# An antibody against HypC, substitution by substitution

Let's begin with the surface our antibody covers on the bacterial hydrogenase maturation factor HypC. It is mostly β-strand, and it mixes aliphatic side chains with acidic and basic ones.

Here is the target: MCLAIPGQVLDIEGDDPLTRTGRVSFAGIVKRANLAYTPEARTGDYVLVHAGFALTVLDEQEALKTLAYLAEYEPEDLN

And here is our starting Fv: VH: QITLKESGPTLVKPTQTLTLTCTFSGFSLSADDVSVSWIRQPPGKALEWLASIYSNDVKTYNPSLKSRLTVTKDTSKNQVVLTMTNMDPVDTATYYCARDERNGFDYWGQGTLVTVSS VL: DIQMTQSPSSLSTSVGDRVTITCRASQDIDYWLAWYQQKPGKAPKLLIYDATKLQSGVASRFSGSGSGTDFTFTISSLQPEDVATYFCQQDDMEPYTFGQGTKLEIK

Predicted starting complex, target first:
């Protein structure tokens, strides 16, 4: 259903556009993602990830709104 | 010169809360691109990751233990603190703190054995 | 959770022999795999990261290969000081998980 959970870029390794990678936090779970398709992504940015690739850098306010909305669906995360 | 060292009690009774402190030097958890993690190893068994805390204060926990774990940091003291509630004899293990700079856990403390027993 | 399965669980071989240890992930972890050496009473030591990259200060006889789900760790010529337990760790997704280890002995 929802592949669109925003993830926050925690760190980035590499300057080469084809090999840039980062660790991305998705609601408290960190996973590696390839950043080659989002060369503008920076630490602290919110991204959408599909099949291991960050495809879109999100507006921060929109990402925070989405995360706040999704937290209402998982009450145990609010405590 | 990067070092980490775990400190805290070595004997804990069942149901008590364990508090361990990792004191480190040679890097700063206020800098980008690093994290400190807690990892334990029961005698003769595989390592188990418990929790991580990142420079930007993001905290992550092993889901199987999340209700029992809290990790915090004090960057002015170069310390990370792990709290683990409701200790049980199965939690007997050597507890390590380790640094992660994206390329695996490259620096580890010496570890501290915590025994949970009446 | 991603399960990491190592083979063999123990291995006894001679100085100068080539040592091969395998690690299988329960799902595709790309190349996000590390290898560690652990001697009794000591913390783990990182040898290999990103499946193939040698950590600084680690002897060149150690190497790693593989991607996806199947990974191999090799010691090209076993030395006496290499007696230890070796284990893999997936570094792709939390919770980070470790293989059960391979105990390496001489003879």
């Amino acid at each position: 259903m929802c592949l669109a959970i925003p993830g926050q870029v925690l760190d980035i390794e590499g300057d080469d556009p084809l090999t840039r990678t980062g660790r991305v936090s998705f609601a408290g779970i960190v996973k590696r993602a390839n950043l080659a398709y989002t060369p503008e992504a920076r630490t602290g940015d919110y991204v959408l990830v599909h099949a291991g690739f960050a495809l879109t850098v999100l507006d921060e306010q929109e990402a925070l709104k989405t995360l706040a909305y999704l937290a209402e669906y998982e009450p145990e995360d609010l405590n | 010169q990067i070092t980490l060292k775990e400190s805290g009690p070595t004997l804990v009774k069942p149901t008590q809360t364990l508090t361990l402190t990792c004191t480190f030097s040679g890097f700063s958890l206020s800098a980008d691109d690093v994290s400190v993690s807690w990892i334990r190893q029961p005698p003769g068994k595989a390592l188990e990751w418990l929790a991580s805390i990142y420079s930007n204060d993001v905290k992550t926990y092993n889901p199987s233990l999340k209700s029992r774990l809290t990790v915090t940091k004090d960057t002015s003291k170069n310390q990370v603190v792990l709290t683990m509630t409701n200790m049980d004899p199965v939690d007997t293990a050597t507890y390590y703190c380790a640094r992660d700079e994206r390329n695996g856990f490259d620096y580890w403390g010496q570890g501290t054995l915590v025994t949970v027993s009446s | 959770d991603i399960q990491m399965t190592q083979s063999p669980s123990s291995l006894s071989t001679s100085v100068g022999d080539r040592v091969t240890i395998t690690c299988r992930a329960s799902q595709d972890i790309d190349y996000w795999l590390a290898w560690y050496q652990q001697k009794p009473g000591k913390a783990p030591k990182l040898l290999i990261y990103d499946a193939t990259k040698l950590q600084s200060g680690v002897a060149s006889r150690f190497s790693g290969s593989g991607s996806g789900t199947d990974f191999t760790f090799t010691i090209s010529s076993l030395q006496p000081e290499d007696v230890a337990t070796y284990f893999c760790q997936q570094d792709d997704m939390e919770p980070y998980t470790f293989g059960q280890g391979t105990k390496l002995e001489i003879k």

Our structures, and every verdict of stronger, weaker or unchanged binding, are computational predictions, not measurements. H: and L: mark the antibody's heavy and light chains, each numbered sequentially rather than by an antibody scheme. Residues without a prefix belong to HypC.

## H:V58Y/L:M93D

Our first variant, H:V58Y/L:M93D, scores below the start. In CDR-H2, tyrosine keeps valine's contact with L10 and adds hydrogen bonds to S25 and the G28 backbone. In CDR-L3, aspartate forms a salt bridge with K31, where methionine simply packs.

But L:D92 loses its own bridge to K31, so the charge pair has merely moved, while H:Y54 leaves V30 and H:T60 leaves G28. Those losses may outweigh the gains. We keep the starting design.

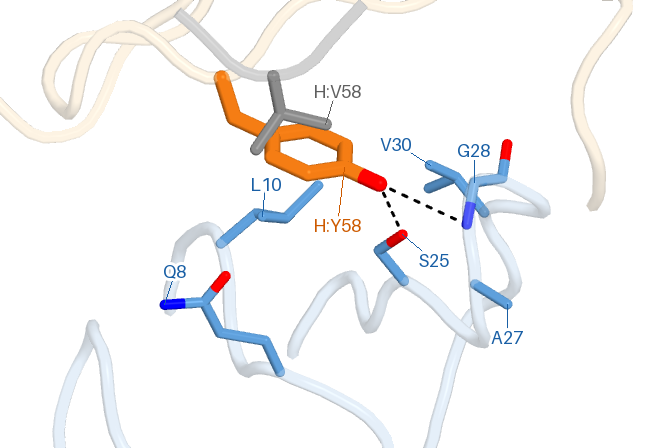
H:V58Y near L10, S25 and G28, with the old side chain in gray, the new one in orange and target residues in blue. The close-ups each come from a single predicted structure, whose polar contacts are dashed; the text counts only contacts that most of the models share.

## H:Y54W/L:M93I

The calculation favors H:Y54W/L:M93I. Tryptophan covers L10 and V30, as tyrosine does, and also reaches R23. Isoleucine holds on to K31 and picks up I29. A broader ring and a branched aliphatic group plausibly bury more of these strands, though we can't divide the credit. This becomes the current lead.

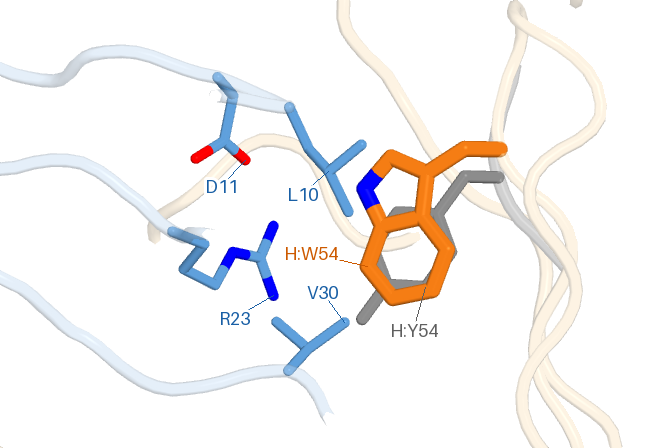
H:Y54W with L10, D11, R23 and V30.

## L:D91W/L:D92R

Next, L:D91W/L:D92R is expected to hurt. The aspartates form salt bridges, L:D91 with R32 and L:D92 with K31. Both bridges disappear, although the backbone hydrogen bonds to R32 survive and tryptophan lies against R23 and R32. Extra packing probably can't repay removing negative charge and adding positive charge beside a basic patch. We keep both aspartates.

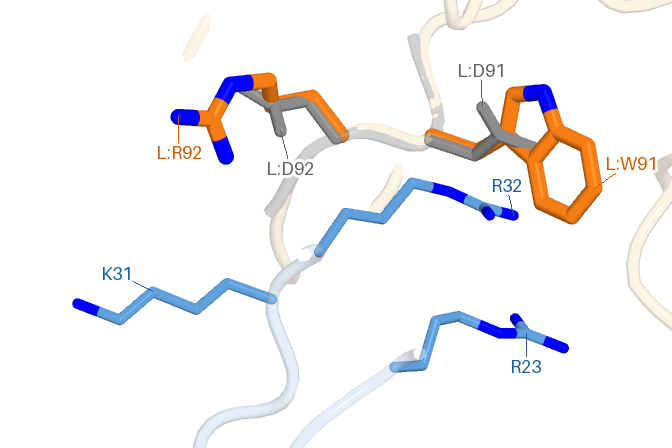
L:D91W/L:D92R beside R23, K31 and R32.

## H:N103K/L:W32L

With H:N103K/L:W32L, we score far below the current lead. H:N103 only grazes E13, and lysine finds no lasting partner. In CDR-L1, tryptophan spans T21 and R32, whereas leucine reaches only R32, and the L:D91 backbone also loses its hydrogen bond to that arginine. The missing ring is the natural suspect, but the lysine could contribute too. Neither substitution stays.

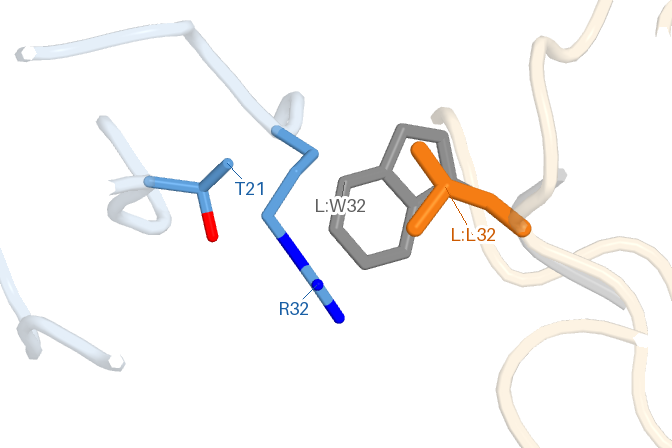
L:W32L next to T21 and R32.

## H:R102G

H:R102G is strongly disfavored. This CDR-H3 arginine rests against D11 and E13, forms a salt bridge with E13 and hydrogen-bonds to the I12 backbone, while its own backbone bonds to R32. With glycine, the calculation cannot place the antibody reliably, so we have no new contacts to read. Presumably we have removed an anchor and loosened the loop. Arginine stays.

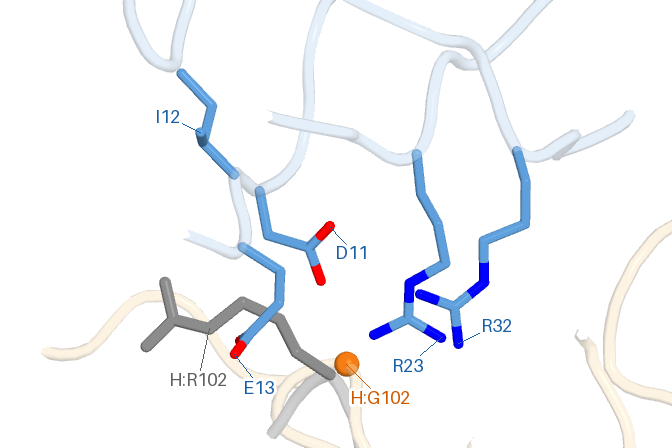
H:R102G laid onto the earlier design's pose, with D11, I12, E13 and R32.

## H:T60I

Now take H:T60I, which scores below the current lead. Threonine touches G28, and isoleucine extends across G28, I29 and V30. Meanwhile, H:W54 shifts from V30 to D11, and L:E94 loses its side-chain hydrogen bond to the V30 backbone. The larger, nonpolar group seems to gain its contacts at its neighbors' expense, and we set it aside.

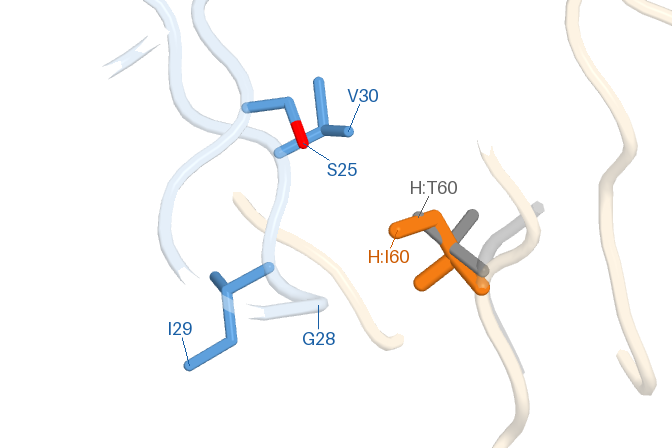
H:T60I alongside G28, I29 and V30.

## H:R102W

The calculation disfavors H:R102W. Tryptophan spreads over D11, E13, T21, G22, R23 and R32, and its backbone still bonds to R32. What goes missing is arginine's salt bridge to E13 and its hydrogen bond to the I12 backbone. This acidic stretch apparently prefers a flexible, positively charged donor to broad coverage, so the current lead stands.

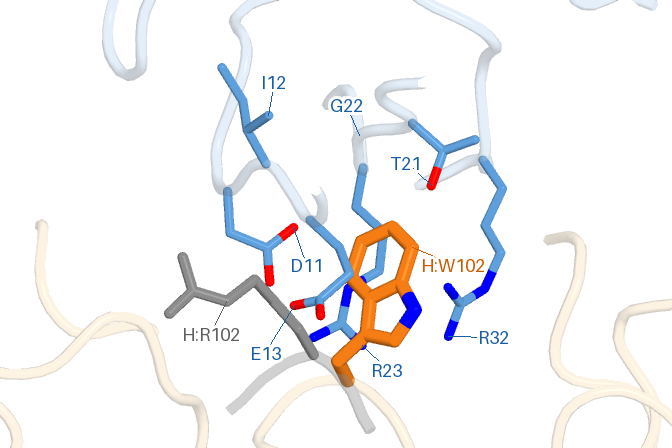
H:R102W among D11, E13, T21, R23 and R32.

## H:T60S

H:T60S is expected to help. Where threonine sits against G28, serine only brushes G28 and V30. H:W54 trades V30 for D11, but it does that with isoleucine here too, so the shift alone can't be our explanation. The contacts leave the gain unexplained, although the order of serine, threonine and isoleucine suggests that smaller fits better. We carry serine forward.

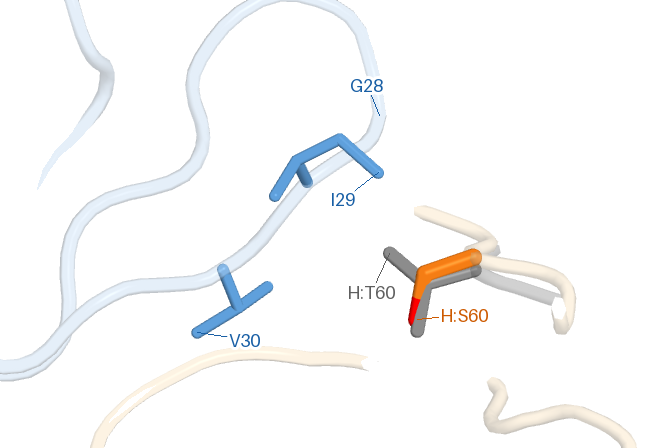
H:T60S with G28, I29 and V30.

## H:D33L

In CDR-H1, H:D33L scores about level with the current lead. Aspartate contacts D11 and hydrogen-bonds to T43, while leucine just skims L10, D11 and T43. Perhaps losing the hydrogen bond is offset by removing a negative charge beside D11. With nothing gained, we retain aspartate.

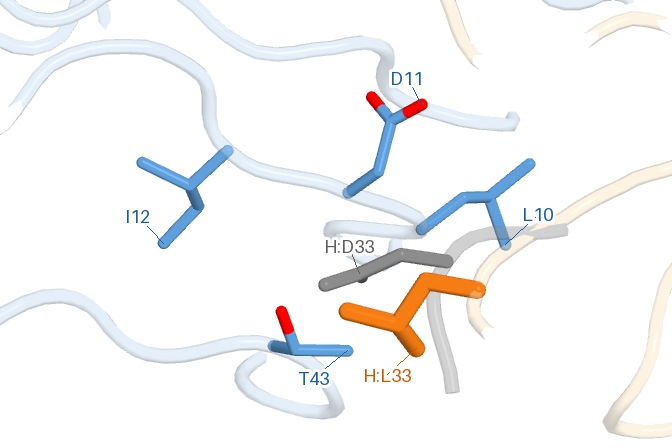
H:D33L near L10, D11 and T43.

## L:E94F

L:E94F is expected to hurt. Both residues lie against V30 and pair with it backbone to backbone, but phenylalanine cannot supply glutamate's side-chain hydrogen bond to the V30 backbone. Elsewhere, H:W54 moves from D11 and R23 to V30, H:S60 bonds to the G28 backbone, and L:D92 settles against K31. The lost polar contact is a plausible cost, and we drop the variant.

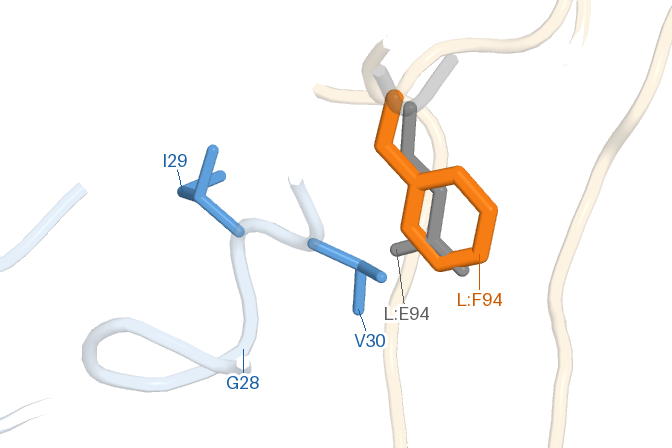
L:E94F beside G28, I29 and V30.

## H:D100Y/L:D91E

The pair H:D100Y/L:D91E scores below the current lead. Tyrosine replaces the salt bridge from H:D100 to R23 with packing, and adds a hydrogen bond to R32. Glutamate preserves the salt bridge that L:D91 makes with R32, but the backbone hydrogen bond goes. Either the missing charge or the longer acid could be responsible. Both aspartates remain.

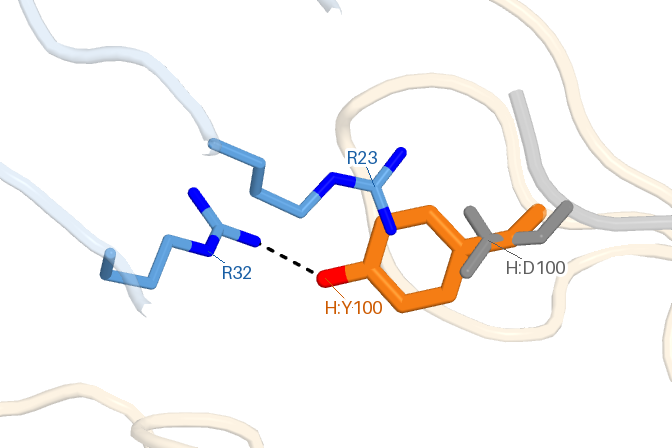
H:D100Y with R23 and R32.

## L:D91T/L:E94L

The calculation heavily disfavors L:D91T/L:E94L. Threonine keeps the backbone bond to R32 but gives up the salt bridge. Leucine keeps the packing and backbone pairing with V30 but, like phenylalanine, lacks the side-chain hydrogen bond. Losing both polar interactions may explain the size of the drop, even though L:Y96 gains a bond to R23. We take neither substitution.

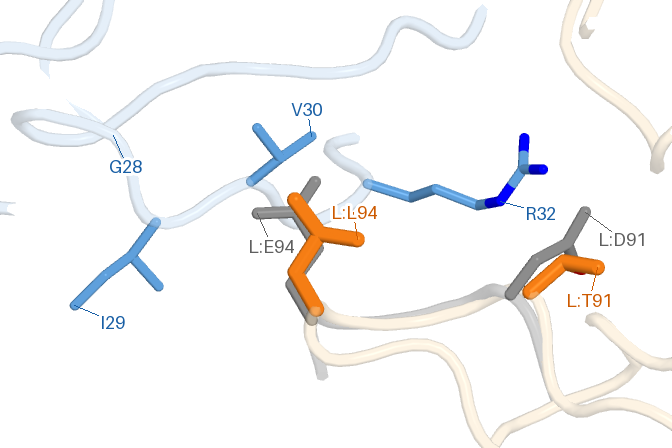
L:D91T/L:E94L near I29, V30 and R32.

## H:R102G in the H:T60S background

Made on the serine-bearing lead, H:R102G again scores far below its parent. Here arginine contacts D11, I12 and E13, with hydrogen bonds to I12 and R32 as before, and glycine again yields no dependable arrangement of the complex. Notice that this parent's model lacks the E13 salt bridge, which suggests that arginine offers more than that charge pair. We keep it.

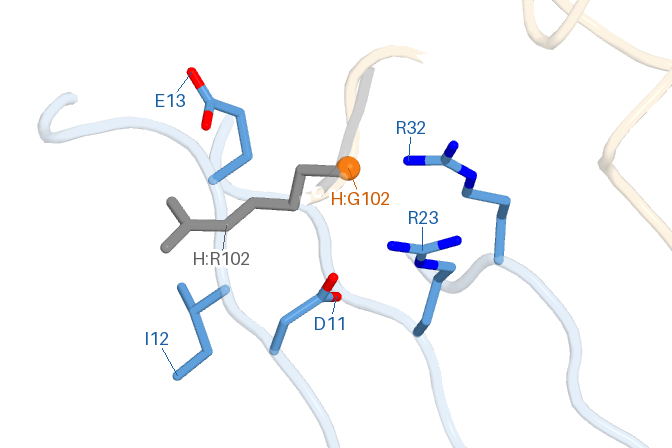
H:R102G superimposed on the earlier design's pose, beside D11, I12, E13 and R32.

## H:W54Y/L:I93Y

H:W54Y/L:I93Y is disfavored. On the heavy chain, tryptophan touches L10, D11 and R23, while the restored tyrosine touches L10 and V30. On the light chain, tyrosine meets I29 and K31 just as isoleucine does. H:R102 also loses its bond to the I12 backbone. The result supports keeping tryptophan and isoleucine together, but still doesn't tell us which matters more.

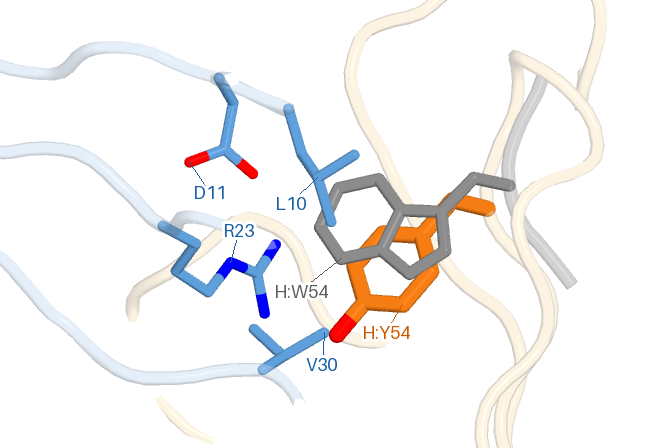
H:W54Y among L10, D11, R23 and V30.

## L:E94T

L:E94T scores above the current lead. Threonine preserves everything glutamate does at V30: the packing, the backbone pairing and the side-chain hydrogen bond. H:W54 moves from D11 and R23 to V30, H:S60 bonds to G28, and L:D92 leans on K31.

We see those same shifts with phenylalanine, so they don't settle the matter. A reasonable inference is that a short, strand-friendly hydroxyl side chain makes the polar contact at less cost than a long, charged one. Threonine joins the current lead.

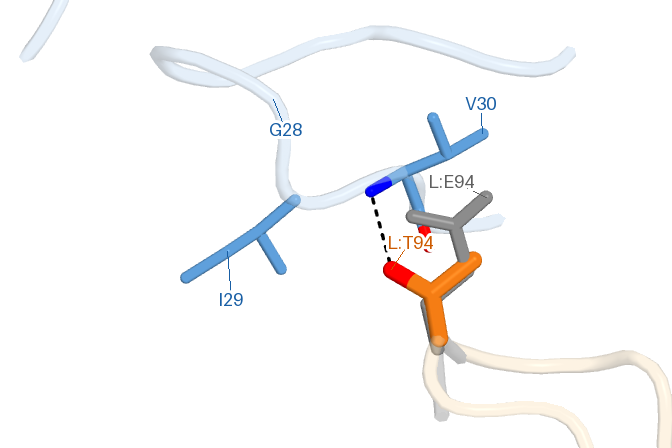
L:E94T alongside G28, I29 and V30.

## L:Y96W

L:Y96W is expected to make little difference. Tyrosine hydrogen-bonds to R23, whereas tryptophan rests on V30, and H:R102 loses its packing against I12. The exchange appears roughly even, and we stay with tyrosine.

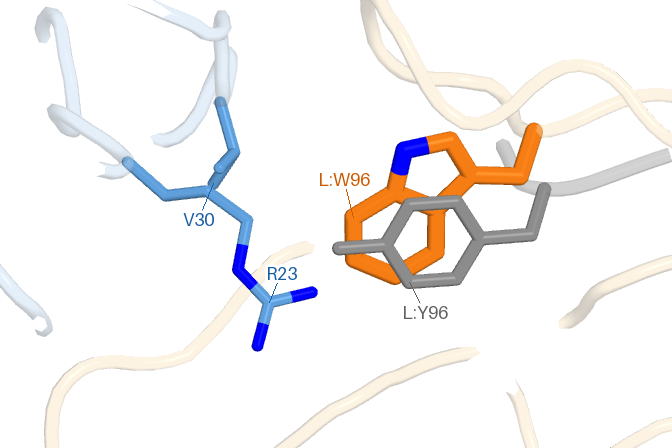
L:Y96W with R23 and V30.

## H:Y54W/H:T60S/L:M93I/L:E94T

Our best design carries H:Y54W/H:T60S/L:M93I/L:E94T. It scores far above the start, and its interface is predicted with confidence.

Here is its sequence: VH: QITLKESGPTLVKPTQTLTLTCTFSGFSLSADDVSVSWIRQPPGKALEWLASIWSNDVKSYNPSLKSRLTVTKDTSKNQVVLTMTNMDPVDTATYYCARDERNGFDYWGQGTLVTVSS VL: DIQMTQSPSSLSTSVGDRVTITCRASQDIDYWLAWYQQKPGKAPKLLIYDATKLQSGVASRFSGSGSGTDFTFTISSLQPEDVATYFCQQDDITPYTFGQGTKLEIK

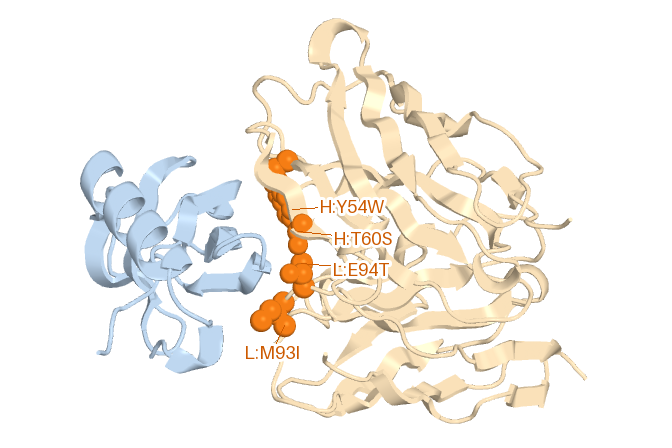
The whole final complex, with HypC in pale blue, the antibody in pale orange and side chains that differ from the start as orange spheres.

So what does HypC want from a binder? First, the predictions favor matched charges. Arginine at H:102, facing D11 to E13, is the clearest case, because it is tested alone. Aspartates at H:100, L:91 and L:92 meet R23, R32 and K31, respectively, though their support comes from paired substitutions.

Second, they favor well-fitted packing, again judged in pairs: tryptophan at H:54 over L10 and V30, tryptophan at L:32 over T21 and R32, and isoleucine at L:93 against I29 and K31. Third, near G28 and V30, they favor small hydroxyl side chains that can bond to the target's backbone, serine at H:60 and threonine at L:94. Positions H:33 and L:96 each tolerate the one alternative tried.

The calculations argue against stripping out the charged partners, or putting bulky hydrophobic groups at H:60 or L:94. On this surface, a side chain that touches more of the target often scores lower when a salt bridge or hydrogen bond is lost in the exchange.